Side-chain swaps in an antibody Fv against a bacterial HEPN domain

The target is a bacterial RiboL-PSP-HEPN domain-containing protein, or possibly one domain of it: MRKKSVKLAAQTFVTNVDEIVAFTQRRVAAAPLTEQDESWCYDLAIIRLYREFEDLTLSCLVALINNDTTTFSQLKKRAFPKHMNVEVCEYLICGDGYFDFAGRDGLLKTIKKVVPNGHWLPTIVGDAAYTNALKKLSALRNFAAHDSSVSKKRALEAIGQERMSSSGAWLKKQNRFPTICNSLKAMAQQIEAAAPH

The starting antibody Fv is: VH: EVQLVESGAEVKKPGSSVKVSCKASGGTFSDYSYTWVRQAPGQGLEWVGGFFNILDRINYAQKFQGRVTITADESTSTAYMELTSLTSEDTAVYYCARRSNDPDDDKEPWGQGTLVTVSS VL: DIQLTQSPSSLSASVGDRVTITCQASQDTDGELNWYQQKPGKAPNLLIYDADDLQTGVPSRFRGSGSGTDFTFTISSLQPEDIATYYCQQRGNFPFTFGQGTRLEIK

Numbering runs sequentially along each chain, without an antibody numbering scheme. Antibody residues are marked VH or VL, and all others are the target's. Every structure and outcome here is computed, plausible but untested by experiment.

The site combines helices with loops. At the start, VH lies against Leu156, Glu157 and the loop from Glu162 to Ser165, while acidic VL residues pair with Lys136, Lys173 and Arg176. Each step is compared with the best design so far.

The first step puts alanine in place of VH Ser33 and Ser100, asparagine in place of VH Arg99 and glutamate in place of VH Asn101. Predicted binding is far weaker, and no reliable pose emerges. VH Arg99 had formed a salt bridge with Glu162. Removing it while adding an acid nearby may cause repulsion, though no swap is tested alone.

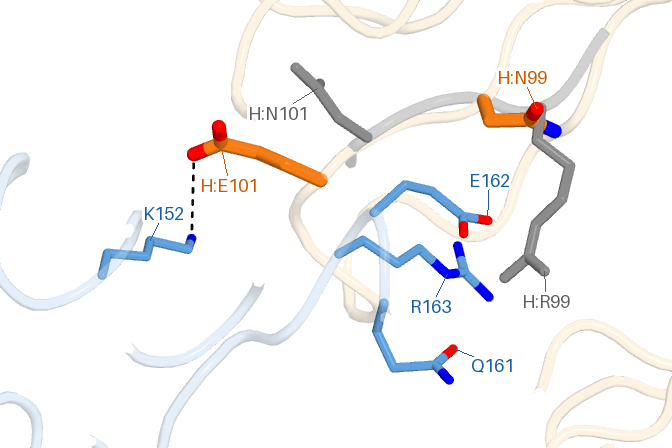
Glutamate at VH 101 and asparagine at VH 99 near Lys152, Gln161, Glu162 and Arg163, with old side chains gray, new ones orange and target residues blue. Here and below, any dashes link polar atoms that lie close in one sampled model; only those that persist from model to model count as bonds in the text.

Tryptophan in place of VH Phe52 is predicted to strengthen binding. Phenylalanine rested on Glu162 alone, whereas the larger ring also covers Gly160 and Gln161, and VH Leu55 now reaches Lys153. The broader packing probably explains the gain, and the swap is kept.

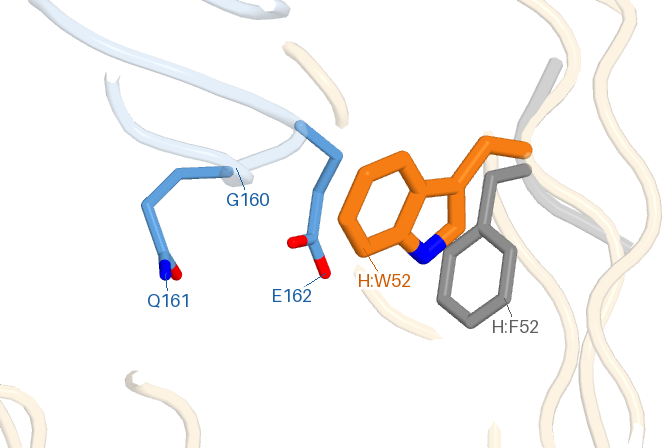
Tryptophan in place of VH Phe52, beside Gly160, Gln161 and Glu162.

Next come lysine in place of VH Ile54, asparagine in place of VH Leu55 and glutamate in place of VL Asp52. The result is a large predicted loss, with no dependable pose. Both VH residues had packed against Leu156, which polar replacements may cover poorly. Lengthening VL Asp52 could also disturb its bonds to Lys173 and Gln174.

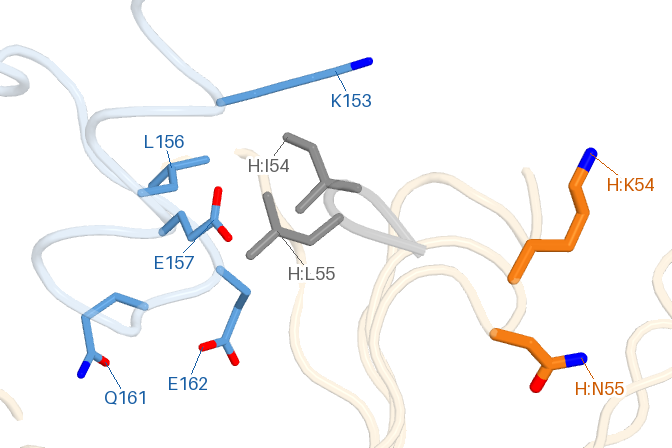
Asparagine at VH 55 and lysine at VH 54, laid onto the earlier pose beside Lys153, Leu156, Glu157, Gln161 and Glu162.

Lysine in place of VH Trp52, phenylalanine in place of VL Glu32 and threonine in place of VL Arg91 are predicted to impair binding severely. The model cannot place this Fv with confidence. The step removes the tryptophan ring, the salt bridge from VL Arg91 to Glu162, and the carboxylate through which VL Glu32 held Trp170 and Arg176.

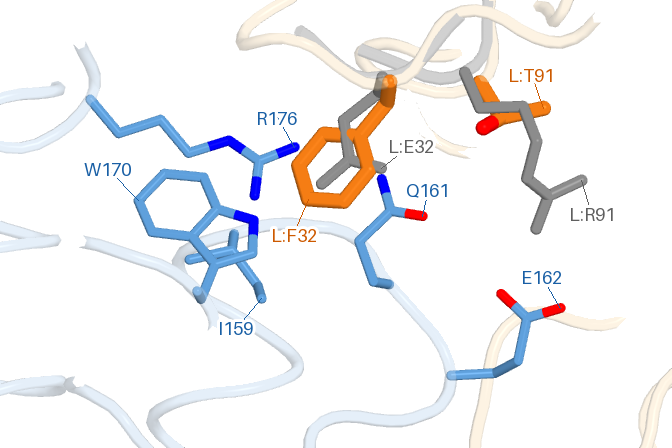
Phenylalanine at VL 32 and threonine at VL 91, laid onto the earlier pose near Ile159, Gln161, Glu162, Trp170 and Arg176.

Another step puts phenylalanine in place of VH Trp52, histidine in place of VH Asn53, alanine in place of VH Ile58 and serine in place of VH Asn101. Predicted binding is much weaker, and the pose is uncertain. The contacts explain little: phenylalanine served at the start, and the other three positions hardly met the target, if at all.

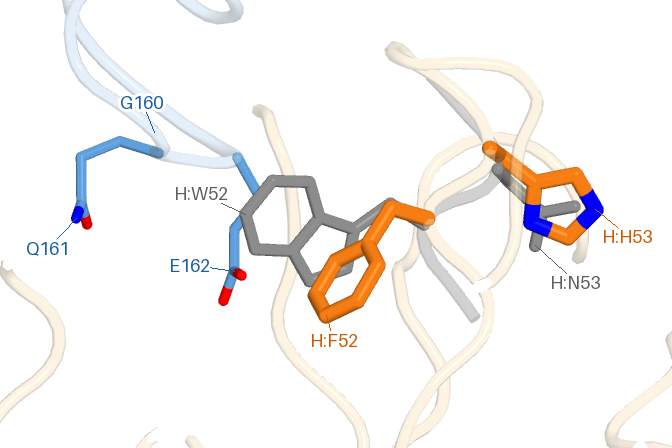
Phenylalanine at VH 52 and histidine at VH 53, with Gly160, Gln161 and Glu162.

On its own, threonine in place of VL Arg91 is predicted to be very harmful, leaving no trustworthy pose. Arginine made a backbone hydrogen bond with Gln161 and a salt bridge with Glu162. A short, branched threonine presumably preserves neither well. This swap could by itself account for the earlier loss that included it.

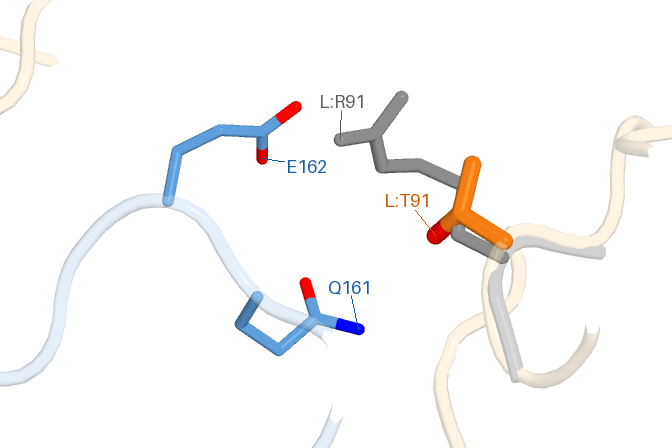
Threonine in place of VL Arg91, near Gln161 and Glu162.

Valine in place of VH Trp52, serine in place of VL Asp53, asparagine in place of VL Arg91 and threonine in place of VL Pro95 bring a predicted gain. VL Asn91 keeps the bond to Gln161 without the salt bridge, so a positive charge is not essential here. VH Val52 touches only Glu162, while VL Phe94 now packs on Glu157 and Gly160, perhaps compensating for the lost ring.

VL Ser53 holds Lys173 by a hydrogen bond instead of a salt bridge, and VL Thr95 makes no lasting contact. VL Gly66 takes over at Gln174 from VL Asp50 and Asp52, the latter also releasing Lys173. All four swaps carry forward, their separate effects unknown.

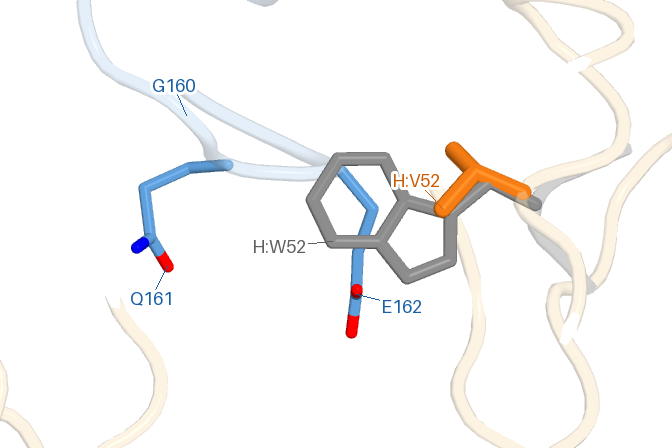
Valine in place of VH Trp52, beside Gly160, Gln161 and Glu162.

Histidine in place of VH Arg99, asparagine in place of VL Thr29 and tyrosine in place of VL Gly92 are predicted to improve binding. VH His99 meets Glu162 with a hydrogen bond rather than a salt bridge, and the two VL residues make little or no contact. Elsewhere, VH Ile54 and Asn101 engage Lys152, while VH Asp105 leaves Arg163 and VL Phe94 leaves Glu157. Shedding a positive charge may help the loop settle near Lys152 and Arg163, though that swap is not isolated. This becomes the best design so far.

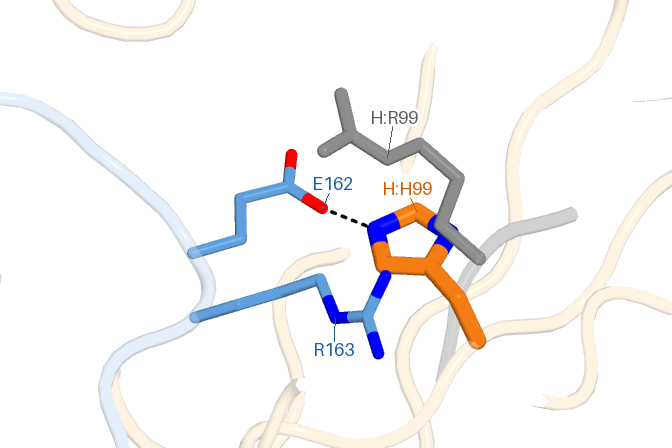
Histidine in place of VH Arg99, with Glu162 and Arg163.

With phenylalanine in place of VH Val52, lysine in place of VL Ser53, arginine in place of VL Asn91 and leucine in place of VL Phe94, predicted binding is weaker. VL Arg91 regains its salt bridge, and VL Leu94 bonds backbone to backbone with Gly160. However, VL Lys53 sits near the like charge of Lys173, VH Phe52 only grazes Glu162, and the hold on Lys152 disappears. These costs seem to outweigh the new bonds.

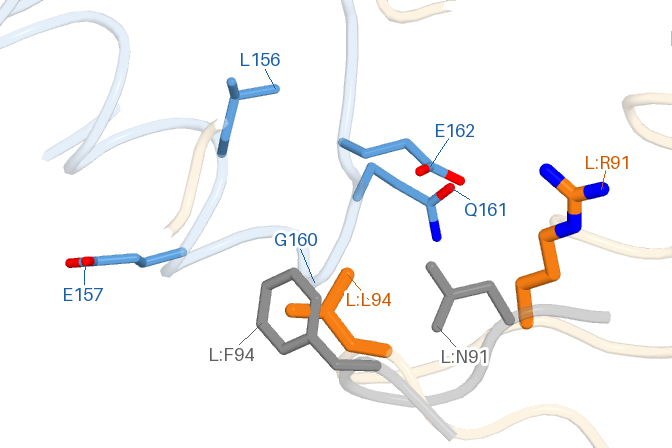
Leucine at VL 94 and arginine at VL 91, near Leu156, Glu157, Gly160, Gln161 and Glu162.

Glutamate in place of VH Val52, phenylalanine in place of VL Glu32, tyrosine in place of VL Asp50 and alanine in place of VL Asn91 are predicted to weaken binding greatly. The Fv moves to another patch, around Gln74, Arg78 and Ala79. Both VL acids had paired with Arg176, and the new VH glutamate would have faced Glu162, so the original site probably loses its charge match.

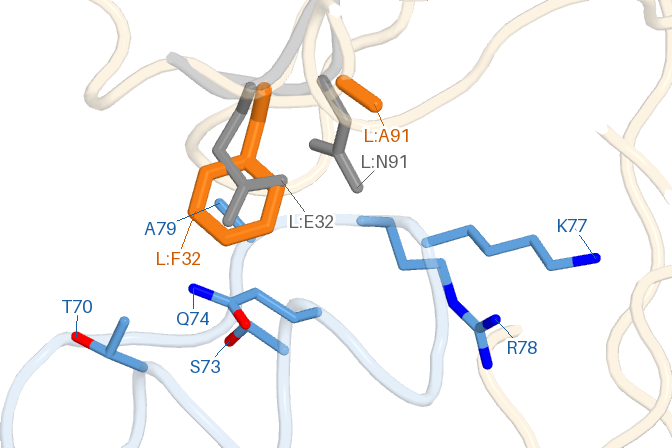
Phenylalanine at VL 32 and alanine at VL 91, with the old binder laid onto the new pose near Thr70, Ser73, Gln74, Lys77, Arg78 and Ala79.

Arginine in place of VH Asn101, serine in place of VH Asp102 and alanine in place of VH Pro103 give a predicted loss. The original trio bonded with Lys152, Arg163 and Met164 and packed along Ser165. Now VH Arg101 bonds to Gln161, the other two largely withdraw, and VH Ser100 loses Arg163. Proline may have helped hold the shape that these backbone bonds require.

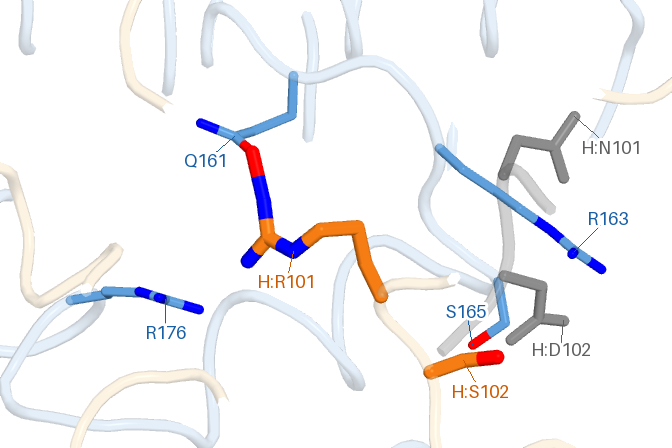
Arginine at VH 101 and serine at VH 102, with the old binder laid onto the new pose near Gln161, Arg163, Ser165 and Arg176.

Tyrosine in place of VL Asp30, glutamate in place of VL Gly31 and histidine in place of VL Phe94 are predicted to be very harmful. No convincing pose remains. VL Asp30 had linked Lys136, Trp170 and Arg176, and VL Phe94 had covered Gly160 through Glu162. Losing either the salt bridge to Lys136 or that nonpolar cover could be responsible.

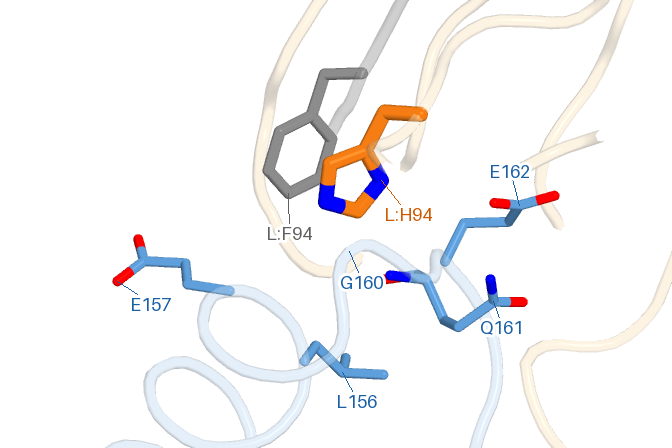
Histidine in place of VL Phe94, near Leu156, Glu157, Gly160, Gln161 and Glu162.

Four starting residues return with phenylalanine in place of VH Val52, threonine in place of VL Asn29, aspartate in place of VL Ser53 and arginine in place of VL Asn91. Predicted binding is far weaker. Salt bridges to Lys173 reappear, but VL Arg91 no longer bonds to Gln161, VH loses packing and a hydrogen bond at Lys152, and VH Asp102 releases Arg163. What a residue contributes seems to depend on its neighbors.

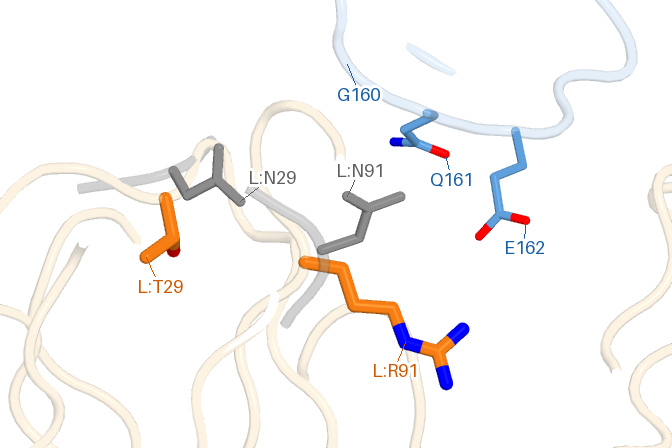
Arginine at VL 91 and threonine at VL 29, with Gly160, Gln161 and Glu162.

Aspartate in place of VH Ile54, asparagine in place of VH Asp102 and glutamine in place of VL Tyr49 are predicted to be harmless, but bring no clear gain. VH Asp54 trades packing on Lys152 and Leu156 for a salt bridge with Lys152, and VL Gln49 bonds to Arg163. Meanwhile, VH Asn102 loosens and VH Asn101 loses Lys152 and Met164. The exchanges appear to cancel, and the swaps are not kept.

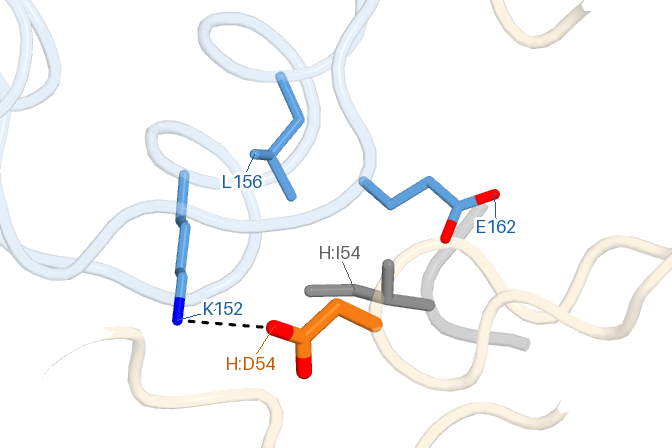
Aspartate in place of VH Ile54, near Lys152, Leu156 and Glu162.

The best design overall comes from the eighth step and carries VH Val52 and His99 with VL Asn29, Ser53, Asn91, Tyr92 and Thr95. Its predicted binding is far stronger than at the start, and its interface is modelled with confidence: VH: EVQLVESGAEVKKPGSSVKVSCKASGGTFSDYSYTWVRQAPGQGLEWVGGFVNILDRINYAQKFQGRVTITADESTSTAYMELTSLTSEDTAVYYCARHSNDPDDDKEPWGQGTLVTVSS VL: DIQLTQSPSSLSASVGDRVTITCQASQDNDGELNWYQQKPGKAPNLLIYDADSLQTGVPSRFRGSGSGTDFTFTISSLQPEDIATYYCQQNYNFTFTFGQGTRLEIK

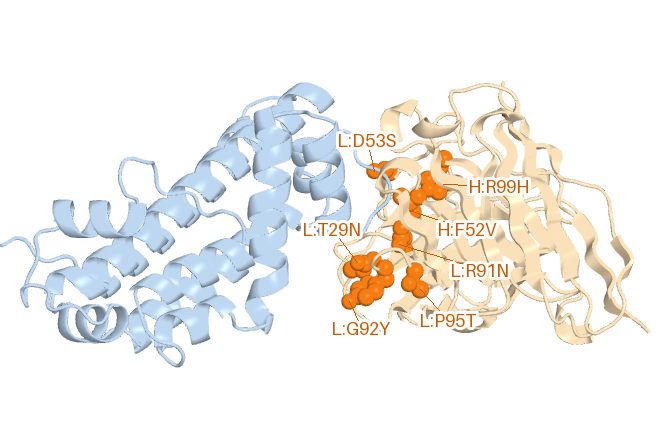
The final complex, with the target pale blue, the binder pale orange and side chains that differ from the start as orange spheres.

The predictions favor a binder that fits closely along the loop from Gly160 to Ser165. Neutral hydrogen bonding suffices there, from VH His99 to Glu162 and from VL Asn91 to Gln161, with nonpolar cover from VH Val52 and VL Phe94 and Phe96. VH Ser100 through Pro103 supply backbone bonds to Arg163 and Met164 and reach Lys152. VH Ile54 and Leu55 pack against the neighboring helix, although aspartate at VH 54 is tolerated in one combination.

On the basic flank, the predictions favor acids at VL 30, 32 and 50 facing Lys136, Lys173 and Arg176, and a small hydrogen-bonding residue at VL 53. They disfavor threonine at VL 91, the only loss traced to a single swap. On the less certain evidence of combined swaps, they also disfavor aromatic rings in place of those VL acids, like charges beside Glu162 or Lys173, and restoring salt bridges at the expense of the fit around Lys152.